# An antibody Fv at an arginine site on a cupin domain

An arginine sits on one of the target's strands, with aromatic residues just before it in the chain and acidic ones just after. The target is an (S)-ureidoglycine aminohydrolase cupin domain-containing protein from Actinomycetota, and the binder is an antibody Fv.

Target sequence: MAVHGVEIWVDGANSAGIWQVSPGPSYFRQDENEVIYVLSGRMTVTPDGGEPLDVGAGDIAVFPLGWAGSWVIHETLRKVYITFG

Starting Fv: VH: QVQLVQSGAEVKKPGASVKVSCKASGYTFTGSIMNWMRQAPGQGLEWMGWINTDTGTPKYADKFQGRVTFTLDTSISTAYMELSRLRSDDTAVYYCARLAIKNPKGPDYWGQGTLVTVSS VL: DVVMTQSPLSLPVTLGQPASISCRSSQSLLYEKGRNYNHWYLQKPGQSPQLLIYKASNRASGVPDRFSGSGSGTDFTLKISRVEAEDVGVYYCMQDLPEPITFGQGTKLEIK

Computed backbone of the complex, before any changes:
């Protein structure tokens, strides 16, 4: 998987930016609270012990601190992210 | 000081089970992840899985699924790893290692290790 | 699974000289906020692993400043500016995101 990112703003634990990732399976554990807005692409996220959820362009998703689960990127995913402490 | 103190060495026969304890002190036990690793003699490190100390939810590496169980006793800040149906190739030093959930630095504190020897 | 490949696997070094260990991951470890989920550990003889460098370039508490880490994406390097006798042991690179957590083969550092 190839990744690209641009950090637009940072103030301590709070940040905003753009992140892009090519297709493939991944596992993700949240270091902070994160809200994303998907600009393009699609993925399936499955929280540990939970049900899969499809996420694509135009969707907002929230990943609280300590959220852990799989991210399966089906089409190159580009998103705005906002993290906060 | 953060400390993880593991139970003592064990000698087991094939087919038996072993339960290793890992007692934490010096930090808030809940709000973290407890990892379990092992290292066979003369070999590298191998991840076995982890348990979330808030929810009690475990995750097991595929290789160990069905043979390993992680549990907690949060009243004494202790994590447990039980490995069943032991084989000679389970002989290893078993480690617990803490991972903070907020701003993790990777597994940063490790127990002293517990040697489990499986022989007939 | 992410494969972590270390080079060299054996590293004899003259006391006081620099040392360098490379690690390559089979996929990018770079995530949001410029974070690389690569870590470095030292396992001294008879001891449990100890964290040296986390997230590619940050020294863990109590680690001397002669240790430094660098790299991003798939290529990571641990450097020791001046090797001391207490630095003897096996060095592991590791990644912990994504799962499963995987380690390199280890690099045995010895004083020659």
């Amino acid at each position: 998987m190839a990744v690209h990112g641009v950090e637009i703003w940072v103030d301590g634990a709070n940040s905003a930016g753009i992140w892009q990732v090519s297709p493939g399976p991944s596992y993700f554990r949240q270091d902070e609270n994160e809200v994303i807005y998907v600009l393009s692409g699609r993925m399936t996220v499955t929280p540990d012990g939970g049900e899969p959820l499809d996420v694509g362009a135009g969707d907002i998703a929230v990943f609280p601190l300590g959220w852990a689960g799989s991210w399966v990127i089906h089409e190159t995913l580009r998103k705005v992210y906002i993290t906060f402490g | 000081q953060v400390q993880l103190v593991q139970s003592g060495a064990e000698v087991k026969k094939p087919g038996a089970s072993v339960k290793v304890s890992c007692k934490a002190s010096g930090y808030t036990f809940t709000g973290s992840i407890m990892n379990w690793m092992r290292q066979a003699p003369g070999q590298g490190l191998e991840w076995m899985g982890w348990i979330n100390t808030d929810t009690g939810t475990p995750k097991y590496a595929d290789k160990f699924q069905g043979r390993v169980t992680f549990t907690l006793d949060t009243s004494i800040s202790t994590a447990y790893m039980e490995l069943s149906r032991l084989r000679s190739d389970d002989t290893a030093v078993y480690y617990c290692a803490r991972l903070a959930i907020k701003n993790p630095k990777g597994p940063d504190y490790w127990g002293q290790g517990t040697l489990v020897t499986v022989s007939s | 699974d992410v494969v972590m490949t270390q080079s060299p696997l054996s590293l004899p070094v003259t006391l006081g000289q620099p040392a360098s260990i490379s690690c390559r991951s089979s996929q990018s470890l770079l995530y949001e906020k410029g974070r690389n989920y690569n870590h470095w550990y030292l396992q001294k003889p008879g001891q449990s692993p100890q964290l040296l460098i986390y997230k590619a370039s940050n020294r863990a508490s109590g680690v001397p400043d002669r240790f430094s880490g660098s790299g991003s994406g798939t290529d990571f390097t641990l450097k020791i500016s001046r090797v001391e006798a207490e630095d003897v042991g096996v060095y592991y690179c590791m990644q912990d995101l994504p799962e499963p957590i995987t380690f390199g083969q280890g690099t045995k550092l010895e004083i020659k």

All structures and binding effects here are computed rather than measured, so they may be mistaken.

Binder residues carry H: or L: for the heavy or light chain, and target residues have no prefix. Numbering is sequential along each chain. Each round is compared with the parent, the best design so far.

## CDR-L1 and the strands around Trp19

What does L:K33V do in CDR-L1?

Predicted binding is weaker. The lysine forms a salt bridge with Glu32, hydrogen-bonds to the Ala13 backbone and lies against Ser15, Tyr81 and Thr83. A short, branched valine may be unable to span this surface, but the variant cannot be placed reliably on the target, so its contacts are unknown.

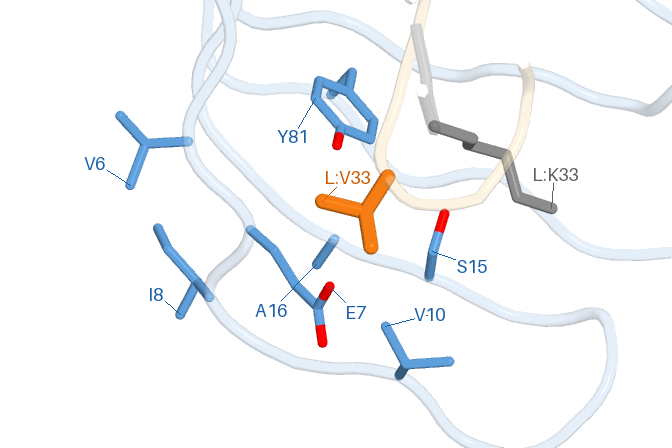
L:K33V is shown with the old side chain in gray, the new one in orange and target residues, including Glu7, Ser15 and Tyr81, in blue. These views use one predicted model apiece and draw its polar contacts as dashes; some don't hold up in repeat predictions, and the text doesn't count them.

How does the same loop take L:L30E together with L:Y31V?

The pair is predicted to be damaging. In the parent, L:Leu30 only grazes Val3, while L:Tyr31 rests against Trp19 and Phe28. Losing that aromatic packing is a plausible cause, although the variant's position is uncertain and the added charge could also contribute.

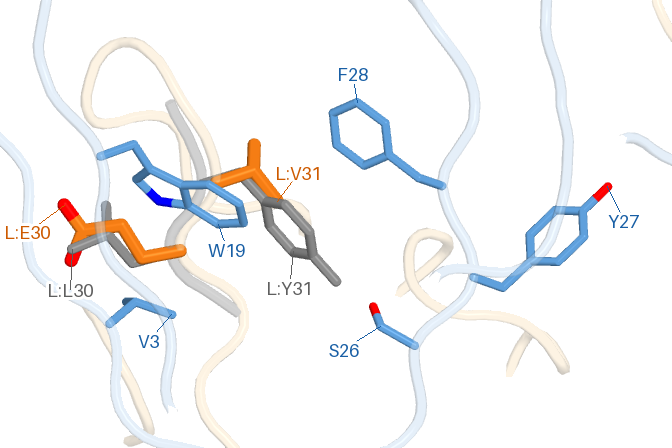
L:L30E and L:Y31V are laid onto the parent's pose near Val3, Trp19 and Phe28.

What about L:Y31D, combined with H:I33V in CDR-H1?

Predicted affinity decreases, and the starting design remains the parent. H:Ile33 has no consistent target contact, so suspicion falls on placing a carboxylate where L:Tyr31 meets aromatic rings. Without a trustworthy model of this complex, or either substitution alone, that remains an inference.

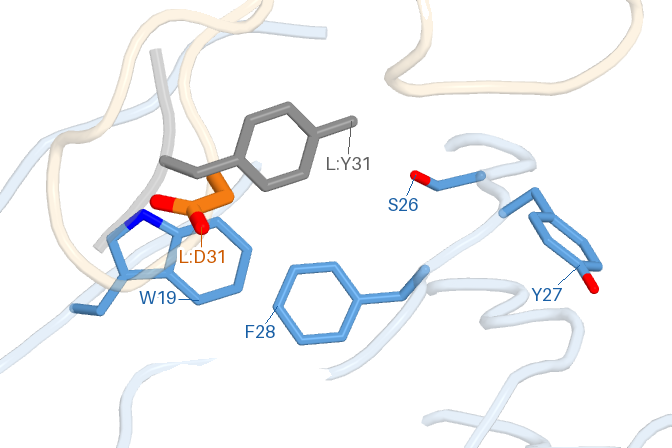
L:Y31D is overlaid on the parent's pose beside Trp19, Tyr27 and Phe28.

## The CDR3 loops, facing Tyr27, Arg29 and Leu65

What happens when L:E99A removes a charge from CDR-L3?

The result is a large predicted gain, and this variant becomes the parent. The glutamate touches Tyr27 and forms a salt bridge with Arg29, whereas alanine keeps only the Tyr27 contact. The contacts alone do not explain the gain. Since L:Asp96 already pairs with Arg29, a second carboxylate may cost more in lost hydration and charge repulsion than it returns.

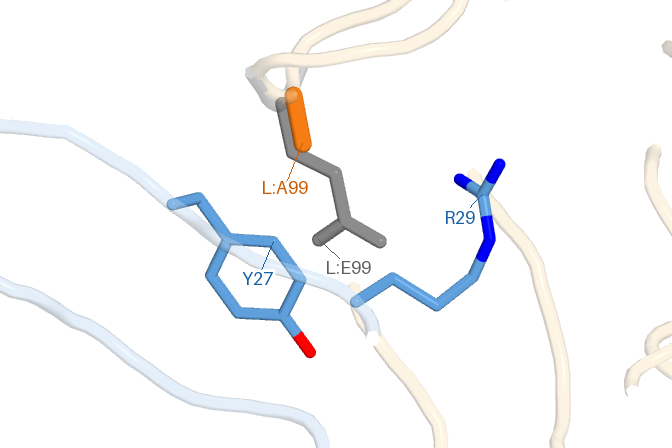
L:E99A appears with Tyr27 and Arg29.

How does H:L99S fare in CDR-H3?

This variant is expected to be a weaker binder. Leucine lies against Arg29, while serine makes no lasting contact with the target. L:Asp96 also loses its salt bridge and backbone hydrogen bond to Arg29, and L:Tyr37 its packing against Asp31. The leucine probably helps hold the arginine where its polar partner can reach it.

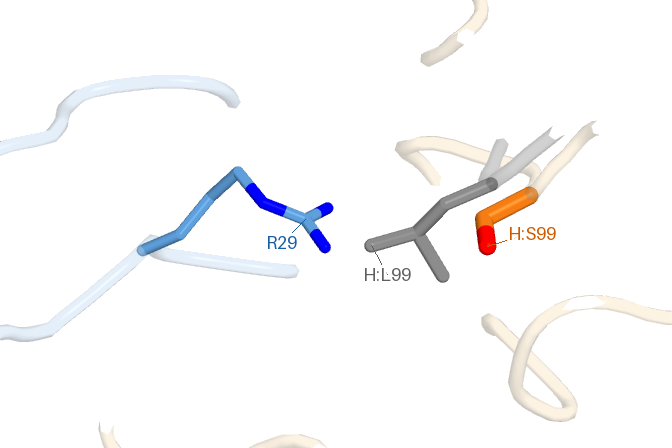
H:L99S is drawn beside Arg29.

What follows from L:P98Q in CDR-L3?

Predicted affinity increases, and the substitution is carried forward. Proline rests on Tyr27; glutamine instead meets Ser26 and hydrogen-bonds to the Tyr27 backbone. CDR-L1 gains contacts with Val3, Trp19 and Gly12, while L:Leu97 leaves Arg29. Removing the rigid proline may let the light-chain loops settle more comfortably.

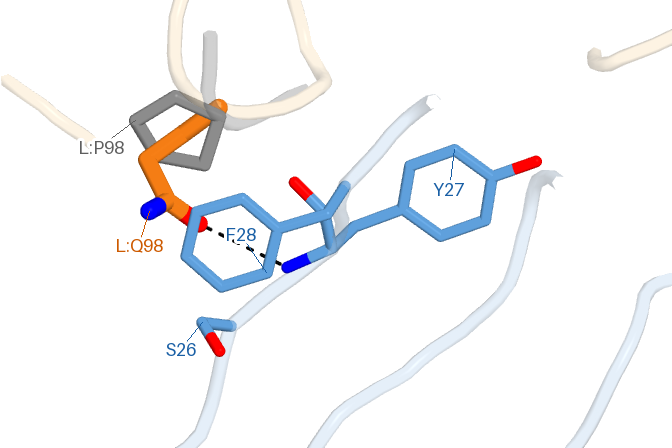
L:P98Q is shown with Ser26, Tyr27 and Phe28.

What does an aromatic ring do in CDR-H3, through H:I101F?

It brings a predicted loss. Phenylalanine keeps the isoleucine's contact with Leu65 and extends to Gly66, and H:Thr57 now meets Asp48. However, L:Leu30 parts from Val3 and Trp19, and L:Asp96 loses its backbone hydrogen bond to Arg29. The extra bulk may shift the Fv at the light chain's expense.

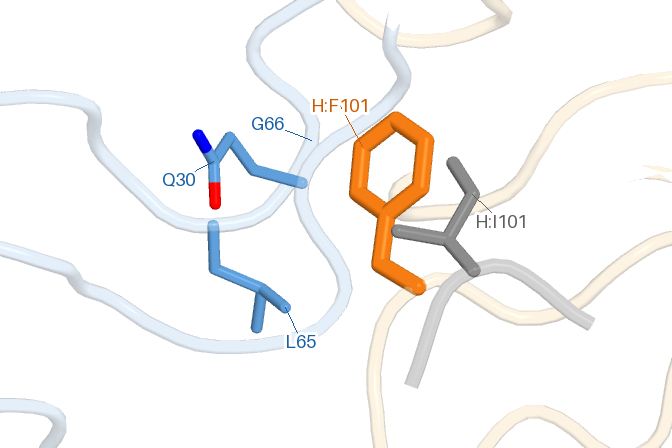
H:I101F is seen near Gln30, Leu65 and Gly66.

## The CDR-L1 tip and the heavy-chain loops

What if L:E32H and L:K33Q replace the neighbouring charges in CDR-L1?

Together they are predicted to be damaging. Histidine preserves packing with Trp19 and Tyr81, and exchanges a Lys79 salt bridge and a like-charge approach to Glu34 for hydrogen bonds to both. Glutamine gives up the Glu32 salt bridge, keeps the bond to Ala13 and adds bonds to Thr83 and, through its backbone, Glu7. Despite other new contacts, L:Leu30 and L:Asp96 suffer the same losses as in the previous round, which may outweigh the additions.

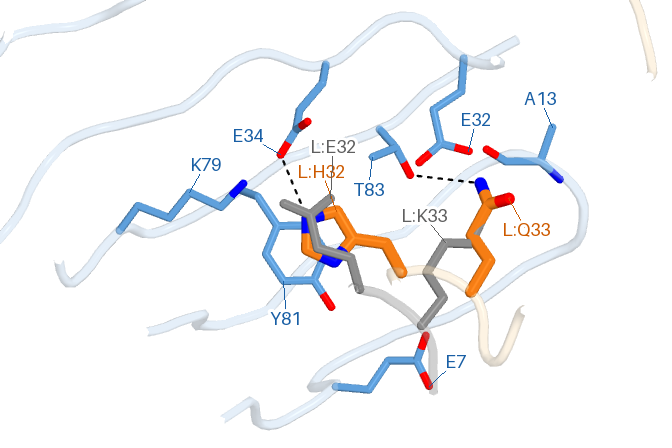
L:E32H and L:K33Q appear among Glu7, Ala13, Glu32, Glu34, Lys79 and Thr83.

How do H:I33F in CDR-H1 and H:T57I in CDR-H2 act together?

Predicted binding is stronger, and both substitutions pass into the parent. H:Ile33 only brushes Arg29, but phenylalanine packs against it and Ala68. Likewise, H:Ile57 settles on Asp48, which threonine scarcely reaches. L:Asp96 adds packing with Arg29, while L:Leu30 leaves Val3. An aromatic ring suits arginine's flat, positive end, although neither substitution can be credited alone.

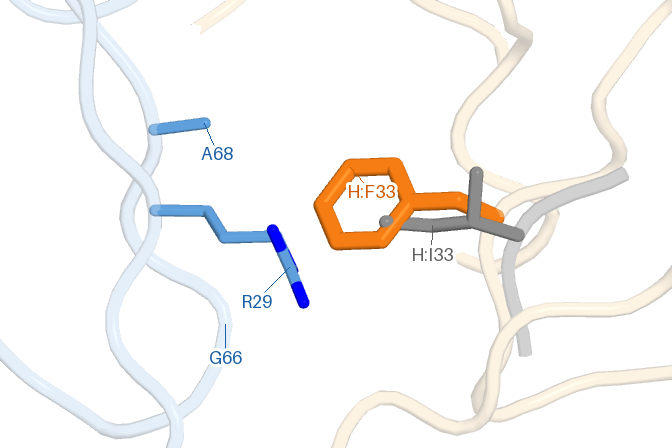
H:I33F is drawn with Arg29, Gly66 and Ala68.

How does H:I101F behave in this parent?

It is predicted to be tolerated, with no clear advantage, so isoleucine stays. The ring again adds Gly66 to the Leu65 contact, this time with no losses elsewhere. The new heavy-chain packing may steady the complex, which would explain why the same substitution fares differently in different parents.

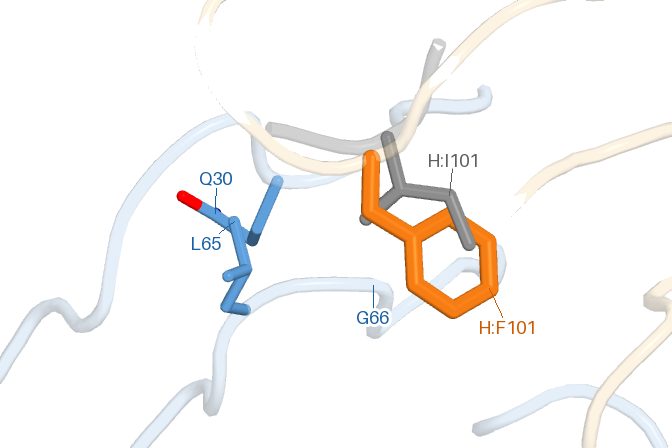
H:I101F is shown alongside Gln30, Leu65 and Gly66.

And what do L:E32H and L:K33Q do in this background?

Predicted affinity is essentially unchanged, and the pair is not kept. Histidine again hydrogen-bonds to Glu34 and Lys79. Glutamine now also retains the Ser15 contact and hydrogen-bonds to Glu32, and the rest of the interface loses nothing. Here, neutral hydrogen bonds seem able to stand in for the salt bridges.

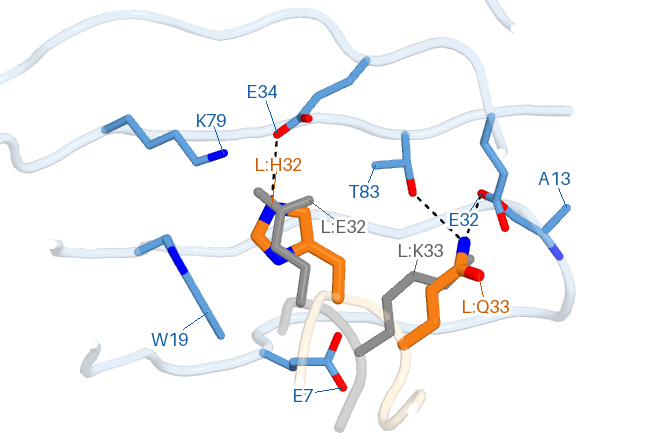
L:E32H and L:K33Q are seen with Ala13, Trp19, Glu32, Glu34 and Lys79.

## The light-chain rim near Met1, Ser26 and Ala13

What is the effect of L:Q98Y in CDR-L3?

Predicted binding stays about level, and the parent is retained. Tyrosine keeps the Ser26 contact and reaches Met1, but drops the hydrogen bond to the Tyr27 backbone. Elsewhere, L:Tyr31 gains a bond to Glu34 and L:Asp96 loses its packing with Arg29. These exchanges appear to cancel.

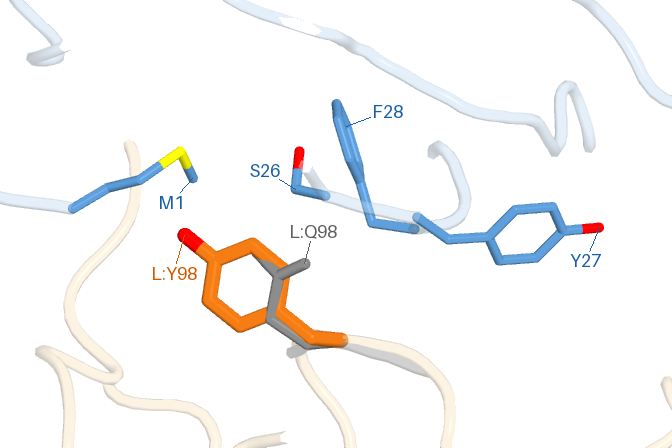
L:Q98Y is drawn near Met1, Ser26, Tyr27 and Phe28.

What about an aliphatic side chain there, with L:Q98L?

Leucine is predicted to be tolerated without improving on glutamine, which stays. It lies against Ser26 and Phe28 and also lacks the Tyr27 hydrogen bond. Since glutamine, tyrosine and leucine fare alike, the earlier predicted gain may owe more to replacing proline, or to reaching Ser26, than to that bond.

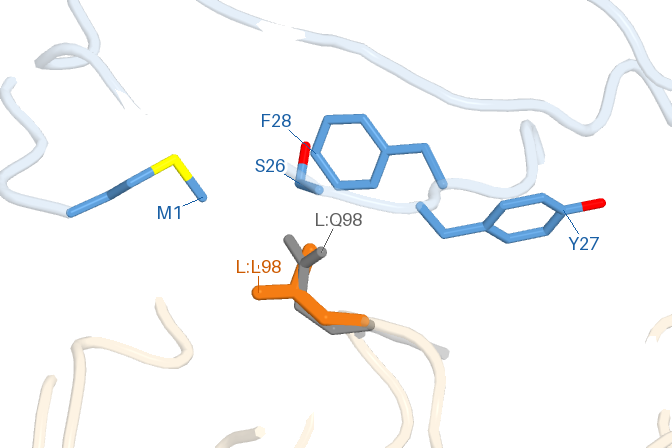
L:Q98L appears beside Met1, Ser26, Tyr27 and Phe28.

How does CDR-L1 respond to L:K33M?

There is no clear predicted gain or loss, so lysine remains. Methionine forfeits the Glu32 salt bridge and the hydrogen bonds to Gly12 and Ala13, yet packs along Ala13 and Ser15 while its backbone bonds to Glu7. Alongside the valine and glutamine results, this suggests that length and flexibility matter more than charge, although the parents differ.

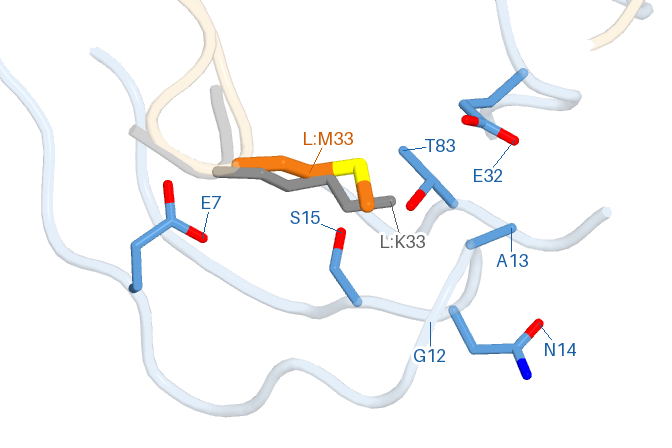
L:K33M is shown with Glu7, Gly12, Ala13, Ser15 and Glu32.

What does L:Q27L change, earlier in that loop?

Predicted affinity holds steady, and the substitution is not carried forward. Leucine rests against Met1, which glutamine hardly touches. Chain ends are often mobile, so packing there may be worth little.

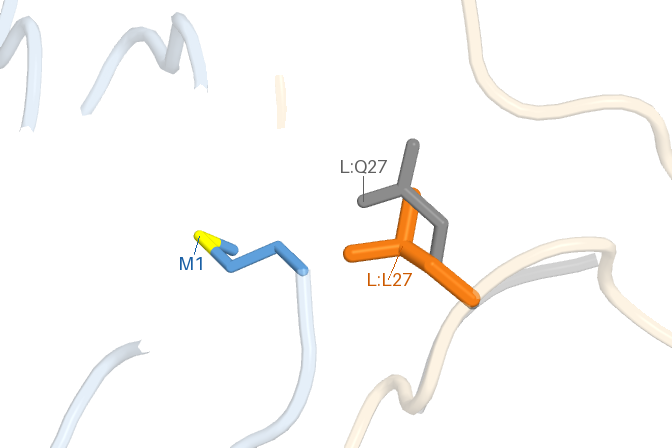
L:Q27L is pictured next to Met1.

## The side chains surrounding Arg29

What comes of combining H:W50S in CDR-H2 with H:L99F in CDR-H3?

This variant is expected to be a far weaker binder. Tryptophan covers both Tyr27 and Arg29, and serine holds on to neither. Phenylalanine, though larger than leucine, merely skims Arg29. H:Lys102, L:Asp96 and L:Leu97 also lose packing, while contacts appear at Gly66 and Asp31. The nonpolar wall around the arginine seems to open, but each substitution's share is unknown.

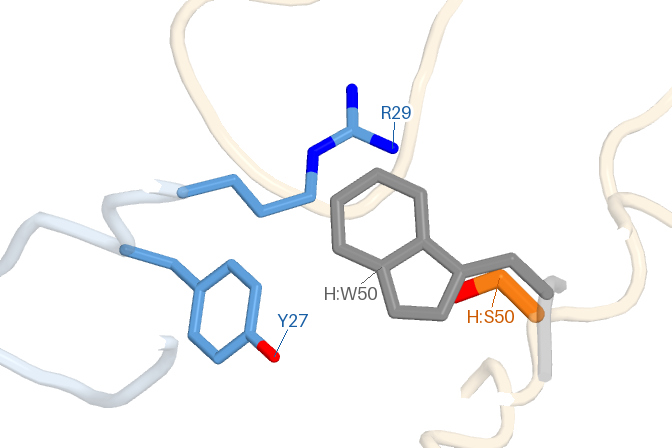
H:W50S is drawn with Tyr27 and Arg29.

How does the design fare with H:F33Q in CDR-H1 and L:D96E in CDR-L3?

Predicted affinity decreases, so the parent stands. Glutamine touches and hydrogen-bonds to Arg29 but leaves Ala68. Glutamate keeps the Arg29 salt bridge without the aspartate's packing or backbone hydrogen bond. H:Trp50 also parts from Arg29, and L:Gln98 loses its bond to Tyr27. Taken together, the pair suggests that polar partners cannot replace a close fit around the arginine.

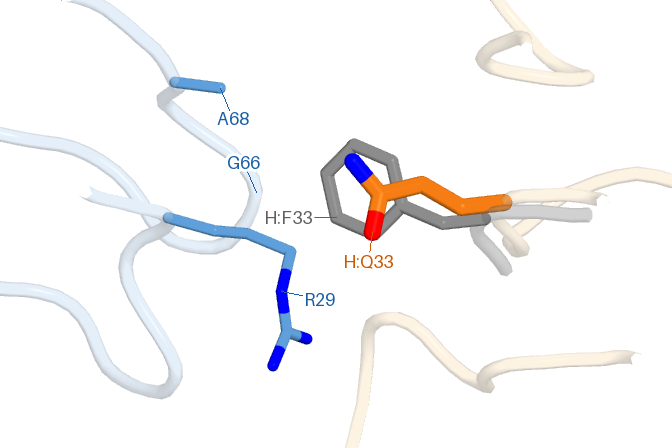
H:F33Q appears near Arg29, Gly66 and Ala68.

## The interface as a whole

The best design carries H:I33F, H:T57I, L:P98Q and L:E99A. Its interface is modelled with confidence, and its predicted binding is far stronger than that of the starting design.

Final Fv: VH: QVQLVQSGAEVKKPGASVKVSCKASGYTFTGSFMNWMRQAPGQGLEWMGWINTDTGIPKYADKFQGRVTFTLDTSISTAYMELSRLRSDDTAVYYCARLAIKNPKGPDYWGQGTLVTVSS VL: DVVMTQSPLSLPVTLGQPASISCRSSQSLLYEKGRNYNHWYLQKPGQSPQLLIYKASNRASGVPDRFSGSGSGTDFTLKISRVEAEDVGVYYCMQDLQAPITFGQGTKLEIK

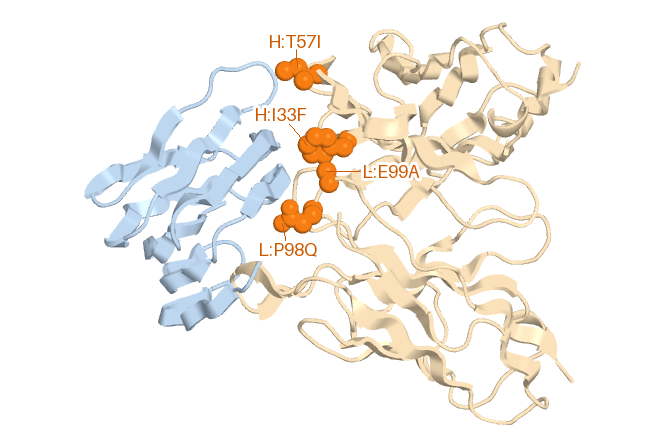
The final complex shows the target in pale blue, the binder in pale orange and the side chains that differ from the start as orange spheres.

What does this target want from a binder?

The predictions favor enclosing Arg29 with aromatic rings at H:33 and H:50, leucine at H:99 and a single acidic partner, L:Asp96. Beside Tyr27 they favor a small, neutral residue at L:99 and glutamine, leucine or tyrosine at L:98. Isoleucine at H:57 suits the Asp48 edge, at least together with H:Phe33. In CDR-L1, they point to an aromatic L:31 against Trp19, a polar L:32 facing Lys79 and a long, flexible L:33. Several of these preferences rest on paired substitutions and are less certain for it.

The predictions argue against a second acid beside Arg29, proline at L:98, valine at L:33 and small replacements for the side chains covering Arg29 or Trp19. Extra packing on Met1 or Gly66 brings no predicted benefit, so a new contact is best judged by what happens to the rest of the interface.